A methionine lies on one of the target's strands, among leucines and an isoleucine, with a pair of arginines off to one side. That mix of greasy and charged side chains marks the binding site on this bacterial flavin reductase family protein.

Target sequence: MQLDPKNELSEELRRTMRLWATGVTVVTTQFGQRRSGMTVSAFTSISLEPPRVLVLLQKESVTCRLIRKSRIFAVSILGEGQEAISRQFAGLTALPEGADRFNGVRFVSHSTGSPVLADALAWMDCRVLRVINAGTHYMISGEVLATGRKESRSRPLVYQNRKYWRLAHSEPEI

Starting design, a 65-residue minibinder: DKSAAEQFMDALENDPELSDDLEKILEHLRRMIREASAKGMDPQEASVMAHLLPFFQRMVDEQNQ

Here is the predicted structure of the unmutated complex.
């Protein structure tokens, strides 16, 4: 449908979309002895067959630059109670001198060597397929080589309106 | 076969002027969703396409900080 003045509607939509809830992920990579990770809410699945995902990373971030060299990354989906991990990988935590953002965080490797956060709600271990220049960000797509999830019934960590939220109740769709 | 989402990613990869302009990305995506809906879209594919709009809109929010 055609809309009234696009500029005004676009600004209204921008303000509205800040209210859209997302999950929270940590995107990580490894290149030789270097590792890096950052908190990312701009994550989505783009295909199940073949299994592919997409993340948007700011070009200047250390993690983005390292992924472009390593051609691998992992996505760890955070659960409720992991707000501190989210803040730490967002760079909002004071760390001991010499420590990196993995300080105090358990992680393991699976297929690629990218660090997968051990207590994450779920995770995907990926190889890079596409790196698309998109202004201030790179759009990075990956093929999922391995994936897993907790057996627990942990609920997701939710991010909305620049706050962390936890789900209170669920209703079955069917 | 290439899904609508993969076709969209091909378009972004092959057109730097499109991929560098969020408003063009959103308009192209809206057009693809309209066309796919008119043809009848597989439910899983429709779910992926429906999530792409807020996904790219988040880039705009980060640009306006």
């Amino acid at each position: 449908m055609q809309l009234d003045p696009k500029n005004e509607l676009s600004e209204e939509l921008r303000r509205t979309m800040r209210l859209w809830a997302t999950g929270v992920t940590v995107v990580t990579t490894q290149f030789g002895q270097r590792r890096s990770g950052m908190t990312v809410s701009a994550f989505t699945s783009i295909s199940l067959e073949p299994p592919r995902v997409l993340v948007l990373l700011q070009k200047e971030s250390v993690t983005c630059r390292l992924i472009r060299k390593s051609r691998i990354f992992a996505v760890s989906i955070l659960g409720e109670g992991q707000e501190a991990i989210s803040r730490q990988f967002a760079g909002l935590t004071a760390l001991p001198e010499g420590a990196d953002r993995f300080n105090g965080v358990r992680f393991v490797s699976h297929s690629t060597g990218s660090p997968v956060l051990a207590d994450a709600l779920a995770w995907m271990d990926c190889r890079v397929l596409r790196v698309i220049n998109a202004g201030t960000h790179y759009m990075i797509s990956g093929e999922v080589l391995a994936t897993g999830r907790k057996e627990s019934r942990s609920r997701p960590l939710v991010y909305q309106n620049r706050k962390y939220w936890r789900l209170a109740h669920s209703e079955p769709e069917i | 076969d290439k899904s609508a989402a993969e076709q969209f990613m091909d378009a972004l990869e092959n057109d730097p002027e499109l991929s560098d302009d969020l408003e063009k990305i959103l308009e192209h995506l809206r057009r693809m969703i309209r066309e796919a809906s008119a043809k009848g879209m597989d439910p899983q594919e429709a779910s992926v396409m429906a999530h792409l709009l807020p996904f790219f809109q988040r880039m705009v929010d980060e640009q306006n900080q």

Every structure and binding effect here came from computation, with none measured. Each variant was built on the working design, meaning the best one so far.

The starting binder leaned mainly on two helices. From helix 1, M9 and L12 covered the target's L54, I132 and M139, while E6, D10 and E13 paired with its R130, and E6 with its R52 too. Helix 4 set F55 against the target's strand at A42 to T44.

F56->L/Q57->N: predicted binding deteriorated relative to the starting design. On helix 4, F56 had rested on the target's M139, and Q57 on its L13 and M17. Both replacements are smaller and may have fallen short, though the variant had no reliable pose in which to check.

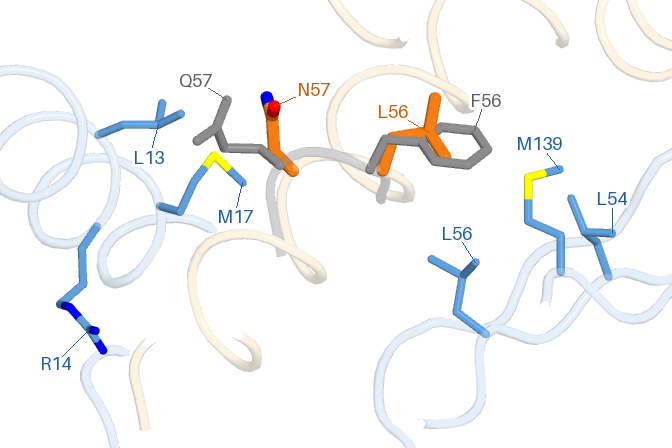
Q57->N and F56->L near the target's L13, M17 and M139, with old side chains gray, new ones orange and target residues blue. The close-ups each come from a single predicted structure, whose polar contacts are dashed; the description keeps to bonds found in a majority of the models.

With D10->Y/R58->W, binding was likely to be poorer. The binder's D10 had formed a salt bridge with the target's R130, and its R58 a hydrogen bond to the backbone of the target's W20. Trading both charges for bulky rings may have cost those links, and the binder's placement became uncertain.

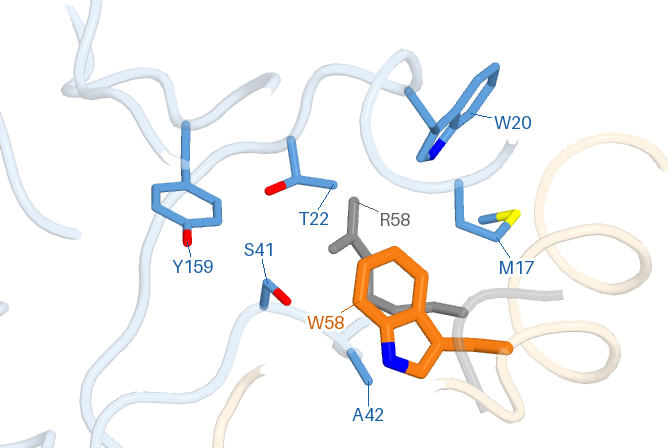
R58->W beside the target's M17, W20 and S41.

Due to R34->K/F55->Y/E62->K, the modelled interaction was badly undermined, leaving no dependable pose. The binder's R34 had made no lasting contact, and its E62 only grazed the target's H137. Its F55, however, had nestled among the target's A42, F43, T44, L54 and L56. A hydroxyl on that largely nonpolar surface is the natural suspect, though it was never tested alone.

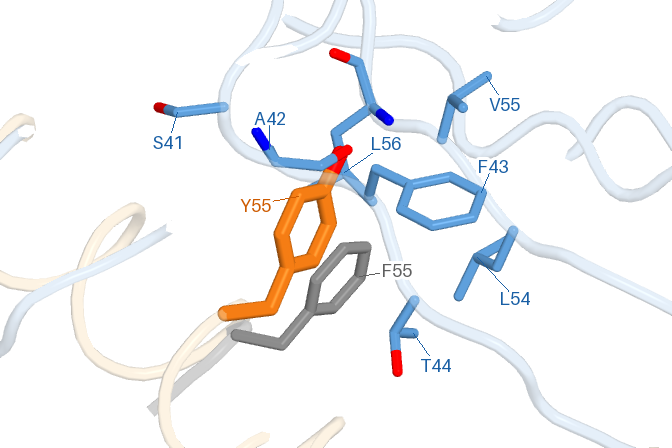
F55->Y, overlaid on the earlier pose, near the target's A42, F43, T44 and L56.

P54->V/V60->Y: computed binding fell. In helix 4, P54 had leaned on the target's W20, while V60 had no regular partner. Proline constrains the backbone, so replacing it may have reshaped the helix, but no trustworthy pose emerged to show that.

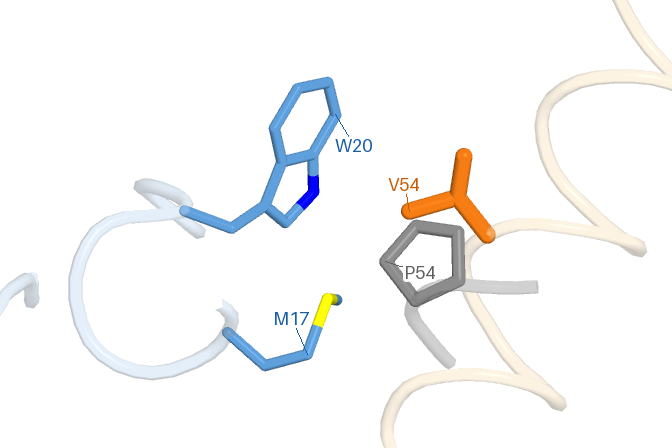
P54->V next to the target's M17 and W20.

Given P54->E/N64->A, binding was again expected to be poorer, with the pose unresolved. The binder's N64 had no stable hold on the target, which points toward the proline that had touched the target's W20. Neither a greasy nor a charged replacement had helped, suggesting that the ring itself mattered.

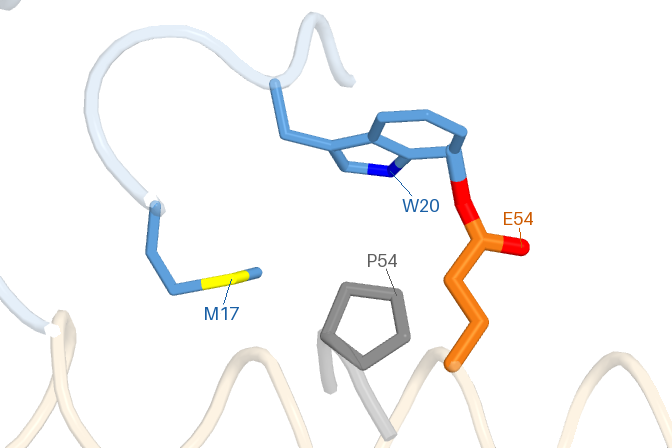
P54->E next to the target's M17 and W20.

Through Q44->F/H51->K, the predicted interaction was greatly reinforced. On helix 4, Q44 had only brushed the target's L48, and H51 its T44. Now F44 lay across the target's S45, I46 and S47, and K51 settled against its T44, plausibly covering more surface with a broad ring and a long side chain. Helix 1 adjusted too: M9 left the target's L54 and R130 for I132 and M139, and F8 also reached M139. This became the working design.

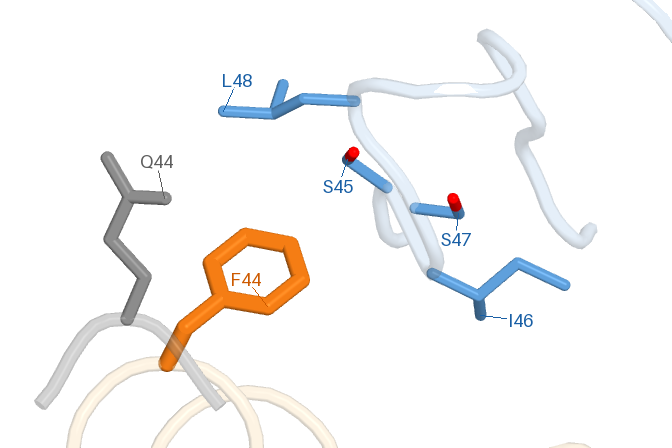
Q44->F along the target's S45, I46, S47 and L48.

M9->G/D20->E/P54->N: predicted binding dropped sharply, and no convincing pose remained. The binder's M9 had covered the target's I132 and M139, its D20 had hydrogen-bonded to N133, and its P54 had touched M17 and W20. Glycine removes a side chain and tends to loosen a helix, but any of the three swaps could have contributed.

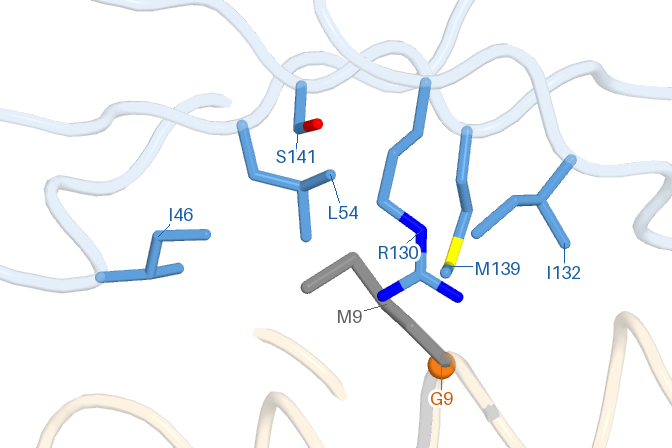
M9->G, overlaid on the earlier pose, near the target's I132 and M139.

With E6->D/L12->K, binding was likely to be much poorer. In helix 1, E6 had bridged the target's R52 and R130, while L12 skimmed its I132 and M139. Aspartate keeps the charge but shortens the reach, and lysine brings charge to a greasy patch. Both explanations remain inferences, as the complex could not be placed reliably.

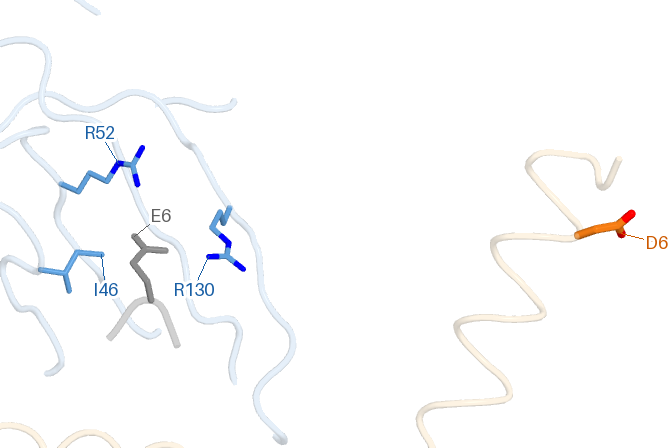
E6->D, overlaid on the earlier pose, near the target's R52 and R130.

Due to A4->V/F55->W/R58->A, the modelled interaction was reinforced, and all three swaps were carried forward. The binder's W55 kept the target's A42, F43 and L56, exchanging S41 for T44. Binder position 58 gave up a hydrogen bond to the target's S41, and position 4 had no consistent contact before or after. The larger ring may fill this surface better, though its share of the gain is unknown.

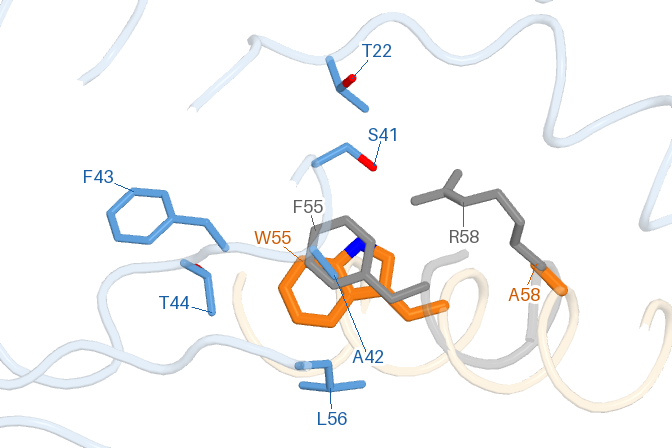
F55->W and R58->A near the target's S41, A42, F43, T44 and L56.

L12->E/R30->T: computed binding deteriorated steeply, with no credible pose. The binder's L12 had rested on the target's I132, whereas its R30 had no persistent contact. A negative charge at position 12 had now fared like a positive one, suggesting that this spot prefers a nonpolar side chain.

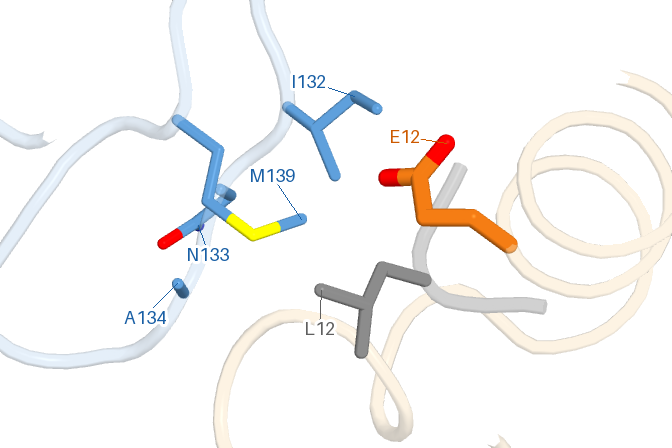
L12->E near the target's I132 and M139.

Under K51->R/F56->M, binding was expected to be poorer. The binder's R51 stayed against the target's T44 and added a hydrogen bond, while W55 picked up the target's S41. But where the binder's F56 had spanned the target's L56, A134 and M139, methionine merely grazed that leucine. The lost aromatic packing probably outweighed the additions.

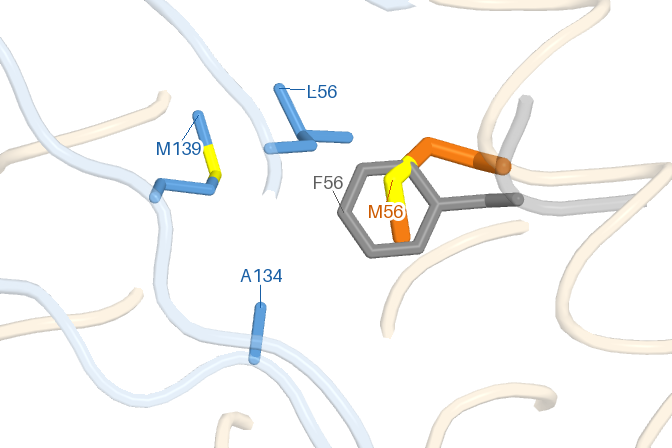
F56->M facing the target's L56, A134 and M139.

Owing to E6->A/F8->V/D61->G, the predicted interaction was severely undermined and the pose uncertain. Alanine could not replace the binder's E6 in salt bridges to the target's R52 and R130, and valine offered M139 less surface than F8 had. The binder's D61 had only skirted the target's S10 and R14, although glycine there might have frayed helix 4.

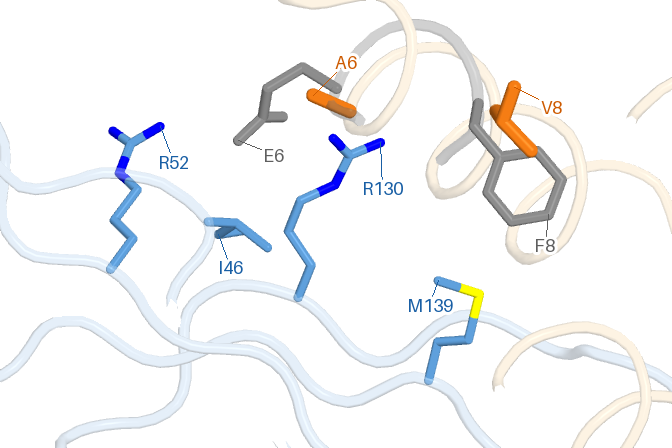
E6->A and F8->V, overlaid on the earlier pose, near the target's R52, R130 and M139.

F8->H/P54->V: modelled binding fell far below the working design, without a dependable pose. The binder's F8 had lain against the target's M139, and its P54 against M17. Histidine is a more polar partner for methionine, but the proline swap had already appeared in a weaker variant, so the blame cannot be divided.

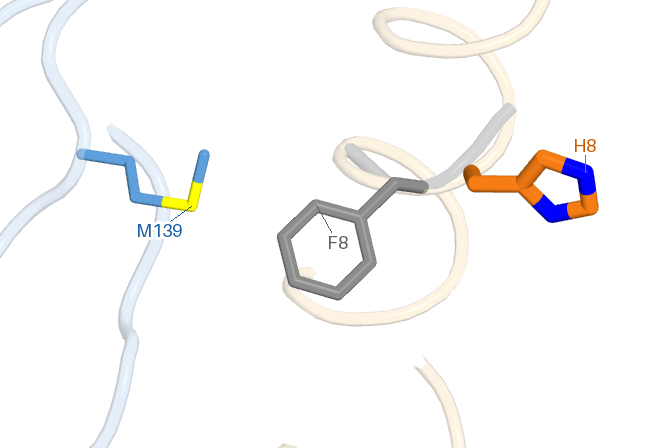
F8->H, overlaid on the earlier pose, beside the target's M139.

With V48->F/L52->M/D61->E, binding was likely to be comparable. Along helix 4, F48 touched the target's I46 as valine had, M52 firmed up a faint contact with the target's L54, and the longer E61 formed a salt bridge with its R14. The binder's M9 also reached the target's I46. These contacts do not explain the lack of a gain, and the swaps were not kept.

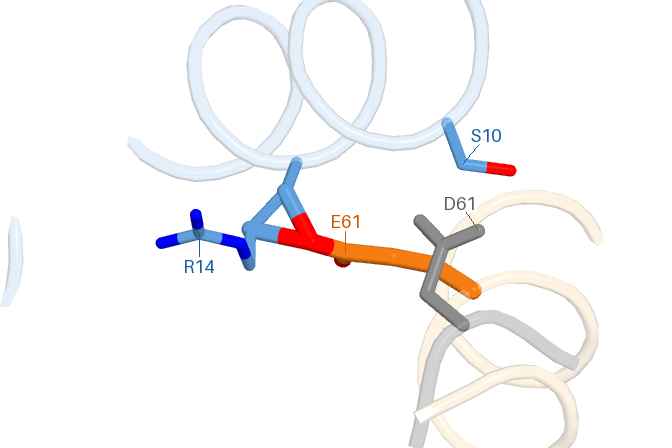
D61->E near the target's S10 and R14.

Due to F44->L/W55->F/D61->W, the computed interaction was heavily undermined, and the binder shifted. Its L44 touched the target's L48 in place of S45 to S47, its F55 traded the target's L56 for L54, and its W61 found M17. Helix 1 made new contacts, but F8 lost the target's M139 and M9 lost its I132. Shrinking two aromatic anchors may have let the binder slide.

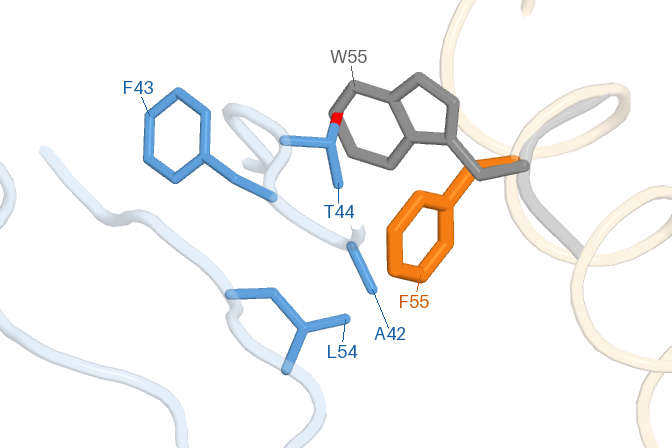
W55->F, with the old binder overlaid on the new pose, near the target's A42, F43, T44 and L54.

E6->A/F8->Y/S19->H: predicted binding deteriorated markedly, and the placement was unreliable. Besides removing the binder's E6 from the target's arginines, this added a hydroxyl to the ring that had met the target's M139. In helix 2, S19 had hydrogen-bonded to the target's N133 and, backbone to backbone, to G135, a close fit that histidine may have crowded.

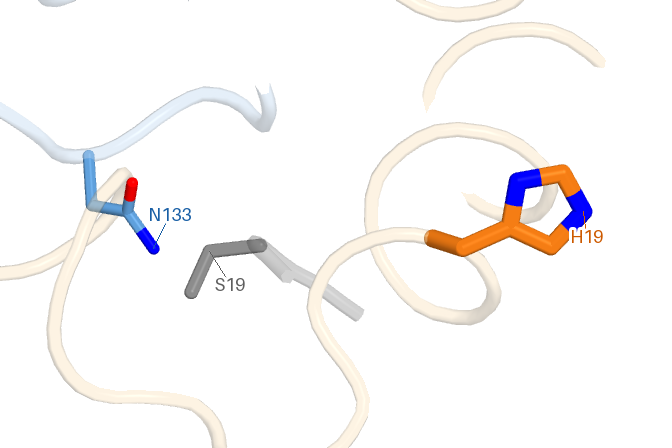
S19->H, overlaid on the earlier pose, beside the target's N133.

Given A5->L/D20->N, binding was expected to be better, and both swaps were kept. The binder's L5 met the target's I46 as alanine had, presumably with more nonpolar surface, and its N20 preserved the hydrogen bond to N133 without a charge. The binder's M9 regained the target's R130 and its E13 gained I132, while S19 lost a backbone hydrogen bond to N133.

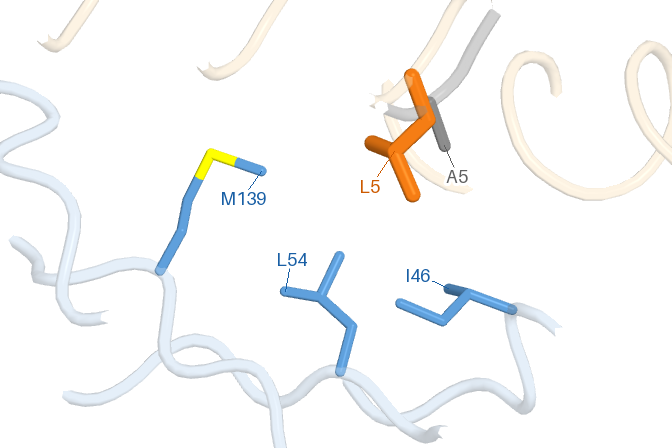
A5->L near the target's I46, L54 and M139.

That variant was the best overall, carrying A4->V/A5->L/D20->N/Q44->F/H51->K/F55->W/R58->A. It had a confidently modelled interface and far better predicted binding than the start.

Final design: DKSVLEQFMDALENDPELSNDLEKILEHLRRMIREASAKGMDPFEASVMAKLLPWFQAMVDEQNQ

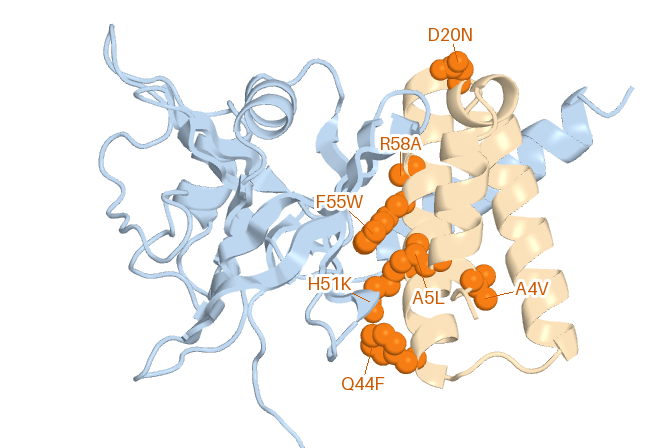
The final complex, with the target pale blue, the binder pale orange and side chains that differ from the start as orange spheres.

For this target, the predictions favor aromatic side chains along the binder's helix 4: F44 over the target's I46 and S47, W55 on its A42 to T44, and F56 across its L56, A134 and M139. They also favor the binder's K51 against the target's T44, and its P54 against M17.

On helix 1, they favor nonpolar L5, F8, M9 and L12 to cover the target's I46, I132 and M139, with acidic E6, D10 and E13 facing its R52 and R130. The binder's small, polar S19 and N20 suit the target's N133.

The swaps to avoid appear to be those that charge binder position 12, add a hydroxyl at 55, make 8 smaller or more polar, shorten E6, replace P54 or remove the rings at 44 and 56. Since swaps always came in groups, each preference is an inference from the predicted patterns.